Let's begin with the surface our antibody covers on the large ribosomal subunit protein eL33 from Tetrahymena thermophila. It is mostly beta strand, bordered by loops, and it mixes aromatic and aliphatic side chains with positively charged lysines and arginines.

Here is the target: MAKTSTSPVAPTRLWVKAAFTGFRRSKHTQNSNQALLKLQNVNTKEDVAFYQGKRVVYIYKGQKKNGSNYRTIWGRIGKAHGNNGVAVARFAHNLPPQAIGSVLRVMLYPNRA

And here is the starting antibody Fv: VH: QVQLVQSGAEVKKPGASVKVSCKGSGYTFTQGIIHWVRQAPGQRLEWIGEITPLLNATRYNQKFKGRVTLTVDISASTAYMELSSLRSEDTAVYYCAREELTGYELDIWGQGTLVTVSS VL: DVVMTQSPLSLPVTPGEPASISCRSSQSLSSKTSQKYFNWYLQKPGQSPQLLIYGLSNRASGVPDRFSGSGSGTDFTLKISRVEAEDVGVYYCMQGWSSPDTFGQGTKVEIK

Structure prediction before any mutation:
């Protein structure tokens, strides 16, 4: 017998794609903690502002741990990088270089508080 | 074996709602993404949206703005698509399909659910 | 929306002969990332669609090597080197890179 209603229990979150295009090159230091993201359908610096503070996740398949092969690295969208819809994001752990070219998931809610 | 099994055919009147279920088996439900795609008679496949159960996160085709709601029940390994304010042009076969969480393609499809909207 | 345009829409073939299906996208899929989201599906008569080719050129599990995919930018091609009777059905290209995900019109392959 079905136990739960199909009514929403928790609100679903909208998300959009972003491509991880590389790390920000710093002013004479490594900035592997600053990822450059090309946001889907975002082509101007002004459009990037909507995404500032949004959470972003990198999902990858790793060695099985605690019954799961999937791992996540969460981050947040920061300010625009240039004028072409690229944003800087900072992640809880540096993204591996092998992730360059991967698609990331940008959660539209909640906003930065 | 990996399988998606959908609920049965539905006949609805214009203005009603329909809720189609899609039960996954043979894999860990949170390791997939469930897409919904429809096909009206003689027409191309049309993407409705997707839900990622692990994140409870969705993308929608804006063509269906305000009329479609995607949800999941992880404990039942089941995804749901609800389409409201039905019109005769919503008559179609509705498919669910899986994308692996780190994949990019729809590798497993449900059998389809015919929804007929007639006055 | 990215429009996917297939040619031809109908493709009668003689078994044993090659077949080629074209798909053109209204926006370029030129990056390695975007090309991962270009796929081909086959819908055999009375069946659900099934994955045929993913990421431009990779055959799905169980797909014979007579099927190959290629392309870049806006122009993509599916080839069947020798058509067999079980290859009849409607072939769809699909892009999942730019939201919303979109399919081509379909190419109906049938035995003449």
């Amino acid at each position: 017998m079905a136990k739960t209603s199909t009514s929403p229990v928790a609100p679903t979150r909208l998300w959009v794609k972003a491509a991880f295009t590389g790390f920000r090159r710093s002013k004479h230091t490594q900035n592997s903690n600053q990822a450059l993201l090309k946001l889907q359908n975002v082509n101007t610096k002004e459009d990037v502002a909507f995404y500032q503070g949004k959470r972003v996740v990198y999902i990858y398949k790793g060695q099985k741990k605690n019954g799961s092969n999937y791992r996540t690295i969460w981050g947040r969208i920061g300010k625009a990088h240039g004028n072409n819809g690229v944003a800087v994001a900072r992640f809880a752990h540096n993204l591996p270089p092998q992730a360059i070219g991967s698609v990331l998931r940008v959660m539209l809610y909640p906003n930065r508080a | 074996q990996v399988q998606l099994v959908q609920s049965g055919a539905e006949v609805k009147k214009p203005g009603a709602s329909v809720k189609v279920s899609c039960k996954g088996s043979g894999y860990t439900f949170t390791q997939g993404i469930i897409h919904w795609v429809r096909q009206a008679p003689g027409q191309r496949l049309e993407w409705i949206g997707e839900i990622t159960p692990l994140l409870n996160a969705t993308r929608y085709n804006q063509k269906f703005k305000g009329r479609v709601t995607l949800t999941v029940d992880i404990s039942a390994s089941t995804a749901y698509m609800e389409l409201s304010s039905l019109r005769s042009e919503d008559t179609a076969v509705y498919y669910c399909a899986r994308e692996e969480l780190t994949g990019y393609e729809l590798d497993i499809w449900g059998q389809g659910t015919l929804v007929t909207v007639s006055s | 929306d990215v429009v996917m345009t297939q040619s031809p829409l109908s493709l009668p073939v003689t078994p044993g002969e090659p077949a080629s299906i074209s798909c053109r996208s209204s926006q370029s899929l030129s990056s390695k990332t975007s090309q991962k989201y270009f796929n081909w599906y086959l819908q055999k008569p009375g069946q659900s669609p099934q994955l045929l080719i993913y990421g431009l050129s990779n055959r799905a599990s169980g797909v014979p090597d007579r099927f190959s995919g290629s392309g870049s930018g806006t122009d993509f091609t599916l080839k069947i080197s020798r058509v067999e009777a079980e290859d009849v059905g409607v072939y769809y290209c699909m892009q999942g890179w730019s939201s919303p995900d979109t399919f081509g019109q379909g190419t109906k392959v049938e035995i003449k």

Every structure is computed, and every outcome reflects a prediction rather than a measured affinity. H: and L: mark the antibody's heavy and light chains, and unprefixed residues belong to the target. Numbering runs sequentially along each chain. We compare each mutant with the template, meaning the best design so far.

## Mutant 1

We start with H:N56E/L:G96E. In CDR-H2, H:Asn56 touches Thr12 and hydrogen-bonds to the backbones of Ala10 and Arg13. In CDR-L3, the L:Gly96 backbone bonds to Lys17.

Predicted binding is reduced, so we keep the template. The bonds to Arg13 and Lys17 survive, but H:Glu56 loses Ala10 and Thr12. That loss may matter, as may giving up glycine's flexibility.

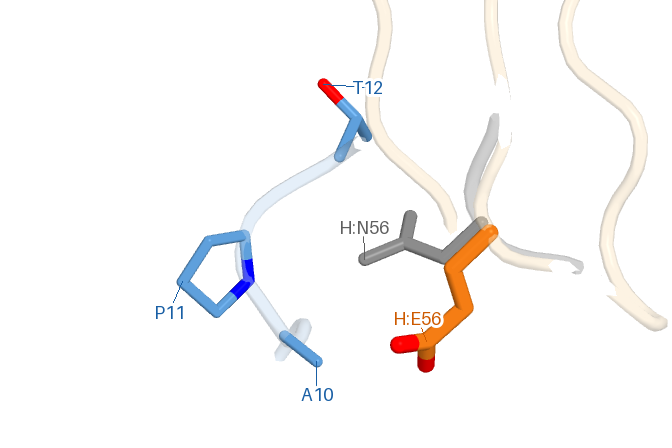
H:N56E, with the old side chain gray, the new one orange, and target residues Ala10, Pro11 and Thr12 blue. Here and below, any dashes link polar atoms that lie close in one sampled model; the discussion ignores those that don't recur across predictions.

## Mutant 2

Next comes H:T102W/H:Y104M/L:Y37I. In CDR-H3, H:Thr102 lies against Ile59, Tyr60 and Tyr70, while H:Tyr104 grazes Val103. In CDR-L1, L:Tyr37 rests on Lys17 and Val103.

Predicted binding is essentially unchanged, and the template stays. The tryptophan meets Lys61 instead, while methionine and isoleucine both contact Val103. Gains and losses may cancel.

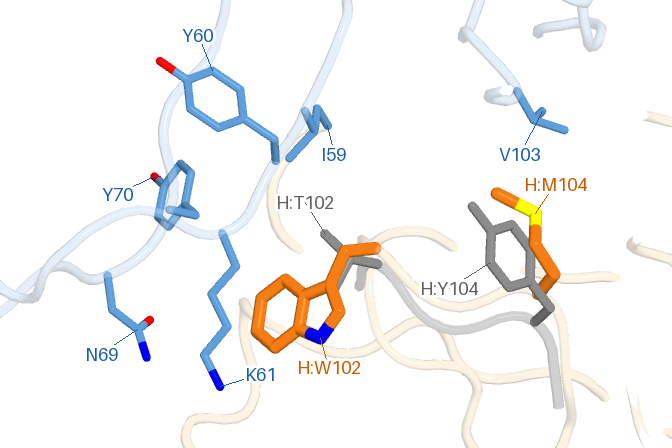
H:T102W/H:Y104M beside Ile59, Tyr60, Lys61, Tyr70 and Val103.

## Mutant 3

Now consider H:I33K/L:T33M. In CDR-H1, H:Ile33 just reaches Arg105. In CDR-L1, L:Thr33 touches Gly101 and hydrogen-bonds to its backbone.

Predicted binding is greatly reduced, and the antibody cannot be placed reliably. Repulsion between the new lysine and Arg105 is plausible, though methionine also removes threonine's hydroxyl.

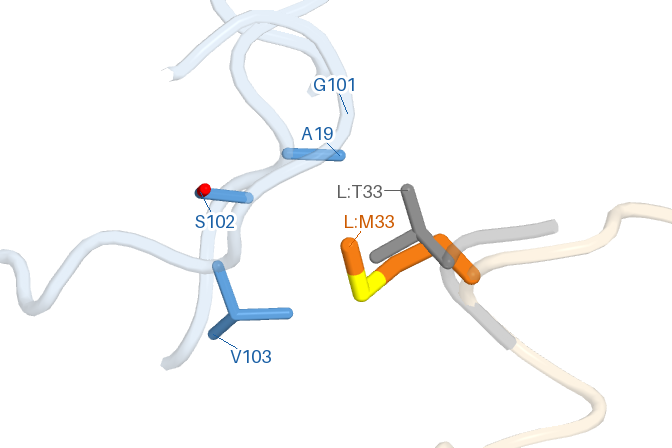
L:T33M beside Ala19, Gly101, Ser102 and Val103.

## Mutant 4

With H:E50V/L:Y37S, we replace a CDR-H2 glutamate that packs against and hydrogen-bonds to Trp15, plus the tyrosine on Lys17 and Val103.

Predicted binding holds about level, so neither edit is kept. Valine still touches Trp15, serine finds no lasting partner, and the H:Ala57 backbone gains a bond to Trp15, perhaps compensating.

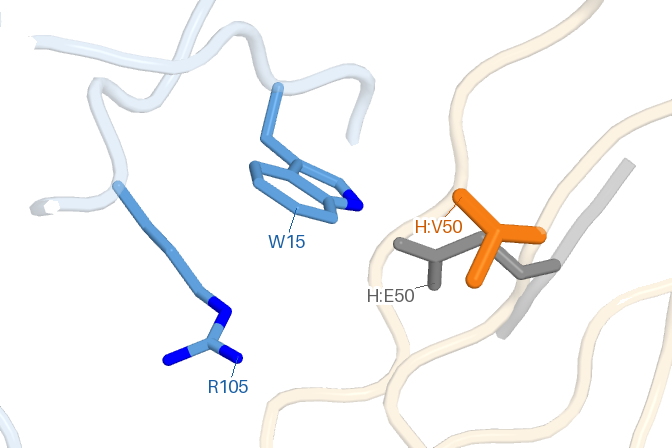
H:E50V beside Trp15 and Arg105.

## Mutant 5

Take L:K36Q/L:W97N. In CDR-L1, L:Lys36 brushes Gly101. In CDR-L3, L:Trp97 leans on Val103 and bonds through its backbone to Gln40.

Here predicted binding is sharply reduced. Glutamine still brushes Gly101, and asparagine keeps the Gln40 bond but loses Val103. H:Ala57 also comes off Trp15, so the cost may extend beyond the edited sites.

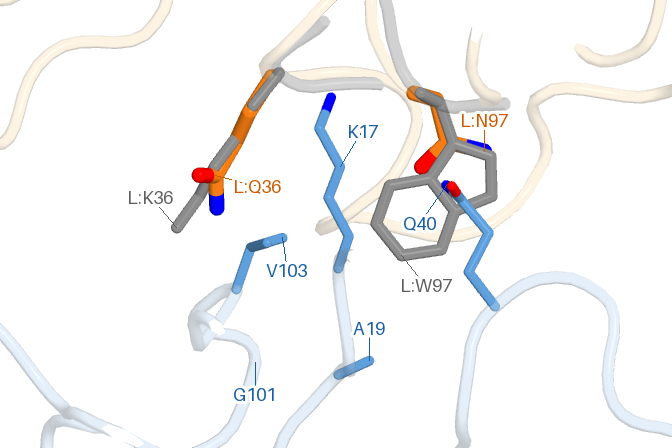
L:K36Q/L:W97N beside Lys17, Gln40, Gly101 and Val103.

## Mutant 6

L:T33I/L:W97F changes the threonine bonded to Gly101 and the tryptophan contacting Gln40 and Val103.

Predicted binding is improved, and this becomes the template. Isoleucine gives up the hydrogen bond but packs against Gly101 and Val103. Phenylalanine preserves the old contacts and adds a backbone bond to Lys17, while the L:Ser99 backbone reaches Gln40. CDR-L3 may simply sit better.

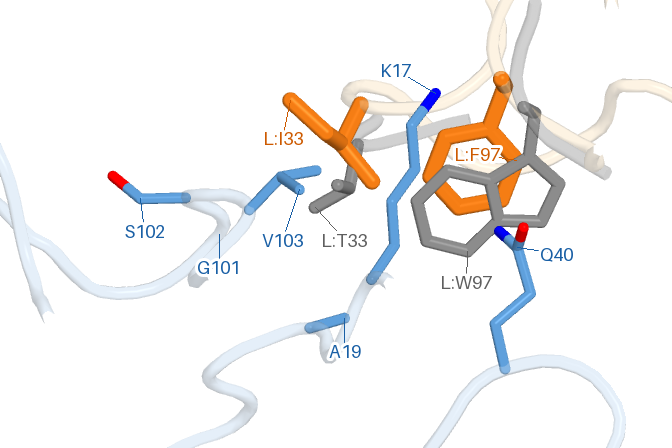
L:T33I/L:W97F beside Lys17, Gln40, Gly101 and Val103.

## Mutant 7

On to H:Q31D/H:T58A. In CDR-H1, H:Gln31 rests on Tyr70. In CDR-H2, H:Thr58 touches Thr12 and pairs backbone to backbone with Arg13 and Trp15.

We get slightly improved predicted binding and carry both edits forward. Aspartate keeps Tyr70 and adds a hydrogen bond to Ser68, a possible source of the gain. Alanine loses Thr12 but maintains the backbone pairing.

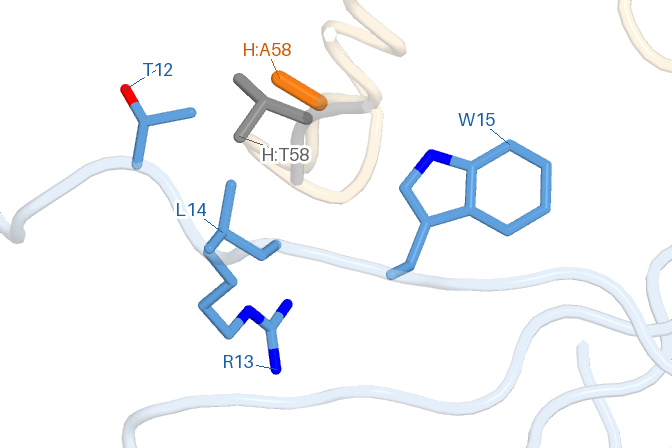
H:T58A beside Thr12, Arg13, Leu14 and Trp15.

## Mutant 8

H:L55A/H:L101M replaces two leucines. In CDR-H2, H:Leu55 contacts Trp74, with a backbone bond to Arg13. In CDR-H3, H:Leu101 lies against Ile59 and Tyr70.

Predicted binding is strongly reduced. Methionine retains its predecessor's partners, whereas alanine keeps Arg13 but no longer reaches Trp74. Lost hydrophobic packing is a likely cause, although the edits aren't separated.

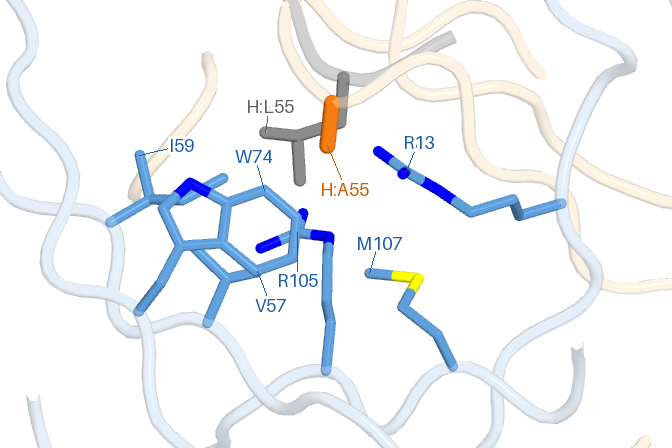
H:L55A beside Arg13, Trp74 and Met107.

## Mutant 9

What about H:A57Y/H:L101V? In CDR-H2, H:Ala57 nestles among Arg13, Trp15 and Met107, while H:Leu101 touches Ile59 and Tyr70.

The result is reduced predicted binding. Both positions keep their partners, tyrosine adds Tyr109, and the valine backbone bonds to Arg105. But H:Leu55 loses Arg13 and Trp74, suggesting that the bulky ring displaces its own loop.

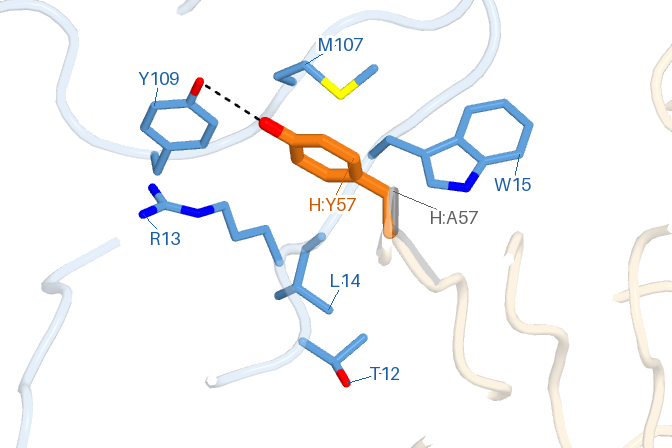
H:A57Y beside Arg13, Trp15, Met107 and Tyr109.

## Mutant 10

H:D31L/H:A58M alters the aspartate contacting Ser68 and Tyr70, and the alanine paired with Arg13 and Trp15.

Predicted binding is reduced by a wide margin. Leucine keeps Tyr70 but loses the Ser68 bond. Methionine adds packing with Thr12 and Arg13, yet H:Leu55 again leaves Arg13 and Trp74. Crowding in CDR-H2 may contribute.

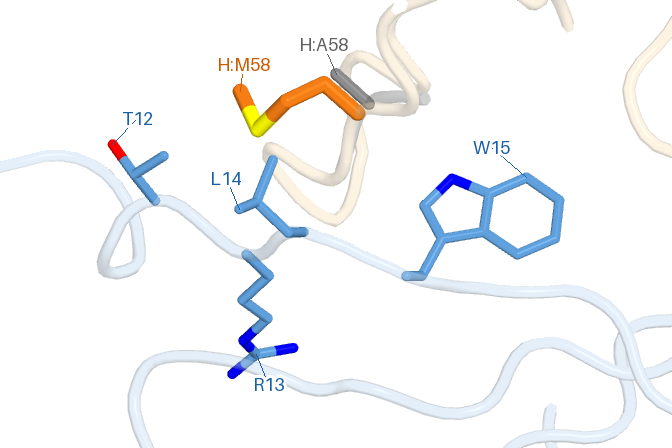
H:A58M beside Thr12, Arg13, Leu14 and Trp15.

## Mutant 11

Now we have H:T52E/H:A57Q/L:G96E. In CDR-H2, H:Thr52 skims Trp15 and Arg105, and H:Ala57 meets Arg13, Trp15 and Met107. The L:Gly96 backbone bonds to Lys17.

Predicted binding is greatly reduced, with no dependable arrangement to inspect. Each edit enlarges a small interface residue, so lack of room is a reasonable guess.

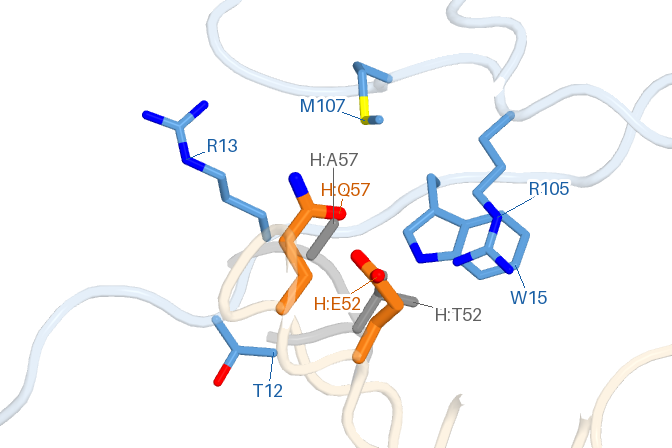
H:T52E/H:A57Q beside Arg13, Trp15, Arg105 and Met107.

## Mutant 12

H:I33D/L:I33T/L:F97W changes the isoleucine grazing Arg105 and restores the starting light chain. In the template, L:Ile33 covers Gly101 through Val103, while L:Phe97 touches Val103 and bonds to Lys17 and Gln40.

Predicted binding is slightly improved, giving us a new template. H:Asp33 forms a salt bridge with Arg105, threonine regains its Gly101 bond, and tryptophan keeps the backbone bonds without Val103. Charge pairing probably helps, though we can't isolate it.

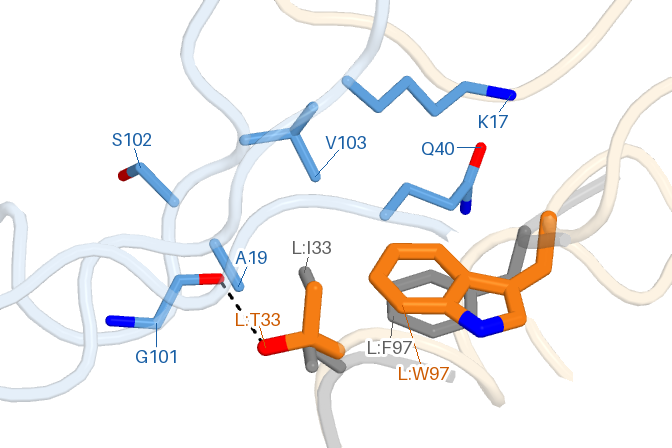
L:I33T/L:F97W beside Lys17, Gln40, Gly101 and Val103.

## Mutant 13

Consider H:D31N/L:W97A. H:Asp31 now packs against Ser68 and Tyr70, and bonds to Ser68 and the Asn69 backbone. The L:Trp97 backbone bonds to Lys17 and Gln40.

This leaves predicted binding about the same, and the template stands. Asparagine retains the Ser68 bond and Tyr70, and alanine retains Gln40. Apparently neither the charge nor the large ring is essential in this background.

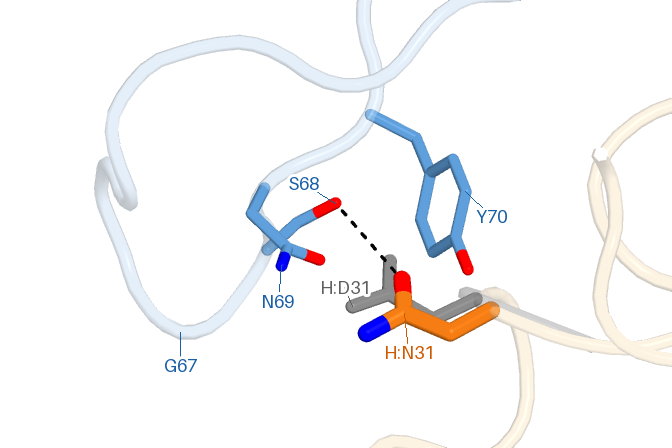
H:D31N beside Gly67, Ser68, Asn69 and Tyr70.

## Mutant 14

H:D31S/H:E100D shortens that same aspartate by Ser68, along with a CDR-H3 glutamate that hydrogen-bonds to Tyr70.

Predicted binding is reduced. H:Asp100 still bonds to Tyr70, but H:Ser31 keeps only its Tyr70 packing. Serine may be too short to reach Ser68 and Asn69.

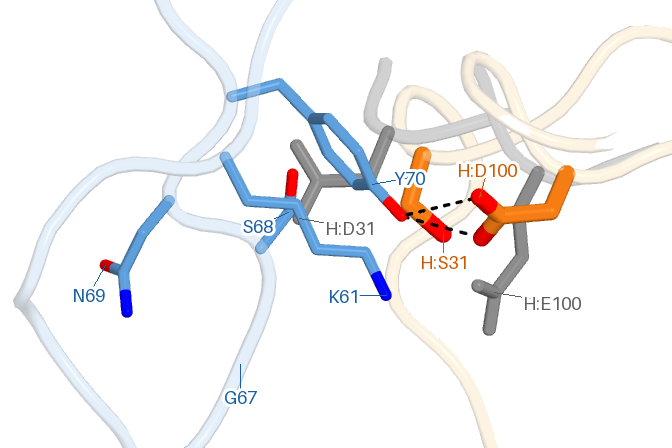
H:D31S/H:E100D beside Lys61, Ser68, Asn69 and Tyr70.

## Mutant 15

L:S34L/L:L56V/L:S98Y puts an edit in each light-chain CDR. L:Ser34 and L:Leu56 have no consistent target partner, and L:Ser98 lightly touches Gln40.

We see little change in predicted binding and keep the template. Leucine and valine remain unengaged, and tyrosine only brushes Gln40 and Asn41, which may explain the indifference.

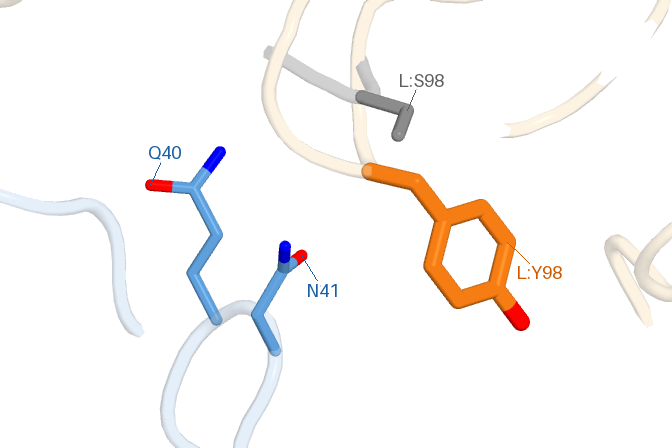
L:S98Y beside Gln40 and Asn41.

## Mutant 16

In H:D33Y/L:W97Y, tyrosines replace the aspartate paired with Arg105 and the tryptophan bonded to Lys17 and Gln40.

Predicted binding is sharply reduced. L:Tyr97 keeps those backbone bonds and adds Val103. H:Tyr33 touches and hydrogen-bonds to Arg105, but the salt bridge disappears, as does the bond from H:Thr52. A neutral ring seems a poor substitute for the carboxylate.

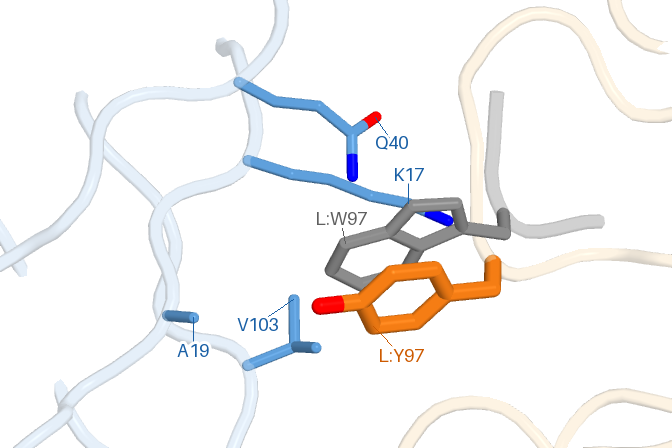
L:W97Y beside Lys17, Ala19, Gln40 and Val103.

## Mutant 17

L:S34L/L:Y37L stays within CDR-L1, where the serine has no regular partner and the tyrosine rests on Lys17 and Val103.

Predicted binding is improved, and both edits join the template. L:Leu34 merely grazes Ala19, as L:Leu37 does Lys17 and Val103. However, H:Tyr104 now packs against Val103 and bonds to its backbone, so the benefit may be indirect.

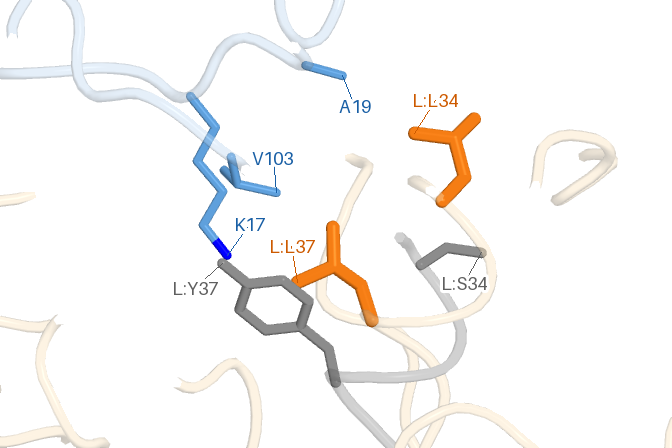
L:S34L/L:Y37L beside Lys17, Ala19 and Val103.

## Mutant 18

Now take H:E99Q/L:S98Y. In CDR-H3, H:Glu99 makes no persistent target contact, while L:Ser98 hydrogen-bonds to Asn41.

Predicted binding is effectively unchanged, so the template remains. Glutamine just reaches Arg105, and tyrosine trades the hydrogen bond for glancing contact with Gln40 and Asn41. That bond appears dispensable.

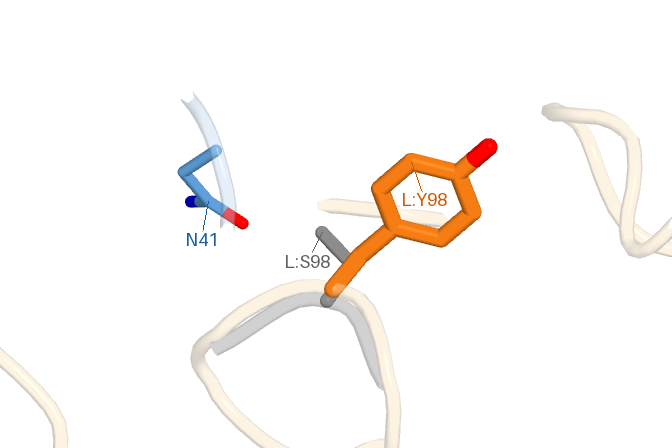
L:S98Y beside Asn41.

## The overall picture

Our best design is mutant 17, with predicted binding greatly improved over the start and a confidently modelled interface. It carries H:Q31D/H:I33D/H:T58A/L:S34L/L:Y37L.

Here is its sequence: VH: QVQLVQSGAEVKKPGASVKVSCKGSGYTFTDGDIHWVRQAPGQRLEWIGEITPLLNAARYNQKFKGRVTLTVDISASTAYMELSSLRSEDTAVYYCAREELTGYELDIWGQGTLVTVSS VL: DVVMTQSPLSLPVTPGEPASISCRSSQSLSSKTLQKLFNWYLQKPGQSPQLLIYGLSNRASGVPDRFSGSGSGTDFTLKISRVEAEDVGVYYCMQGWSSPDTFGQGTKVEIK

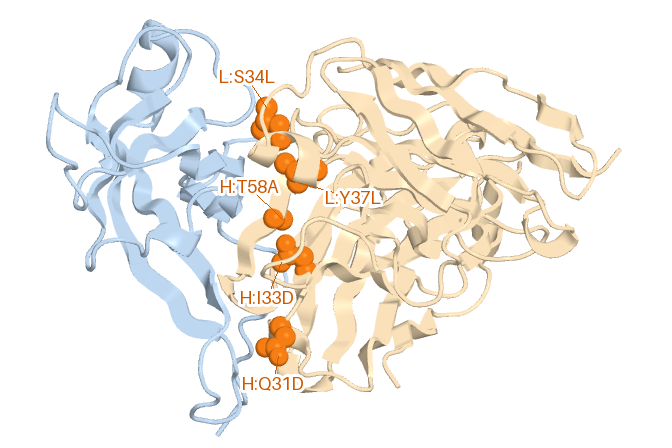
The whole final complex, with the target pale blue, the binder pale orange, and side chains that differ from the start as orange spheres.

So what does this target want? Because the edits come in groups, preferences at single positions remain inferences. The predictions favor a CDR-H2 that pairs its backbone with Arg13 and Trp15, with small side chains at H:Ala57 and H:Ala58 and a hydrophobic H:Leu55 reaching Trp74 and Met107. They favor a negative charge at H:Asp33, opposite Arg105, and either aspartate or asparagine at H:31, near Ser68 and Tyr70. In CDR-H3, H:Leu101 and H:Thr102 cover the patch around Ile59, Tyr60 and Tyr70, while H:Tyr104 holds Val103.

On the light chain, the predictions favor L:Leu34 together with L:Leu37, and CDR-L3 backbone bonds to Lys17 and Gln40. L:Trp97 packs broadly in the final model, although alanine is tolerated there in an earlier template.

The choices to avoid are those that accompany reduced predicted binding: lysine or tyrosine at H:33, leucine or serine at H:31, alanine at H:55, bulk at H:57 or H:58, and glutamate at L:96. Above all, watch the neighbors, because a side chain can gain contacts of its own while the rest of its loop loses them.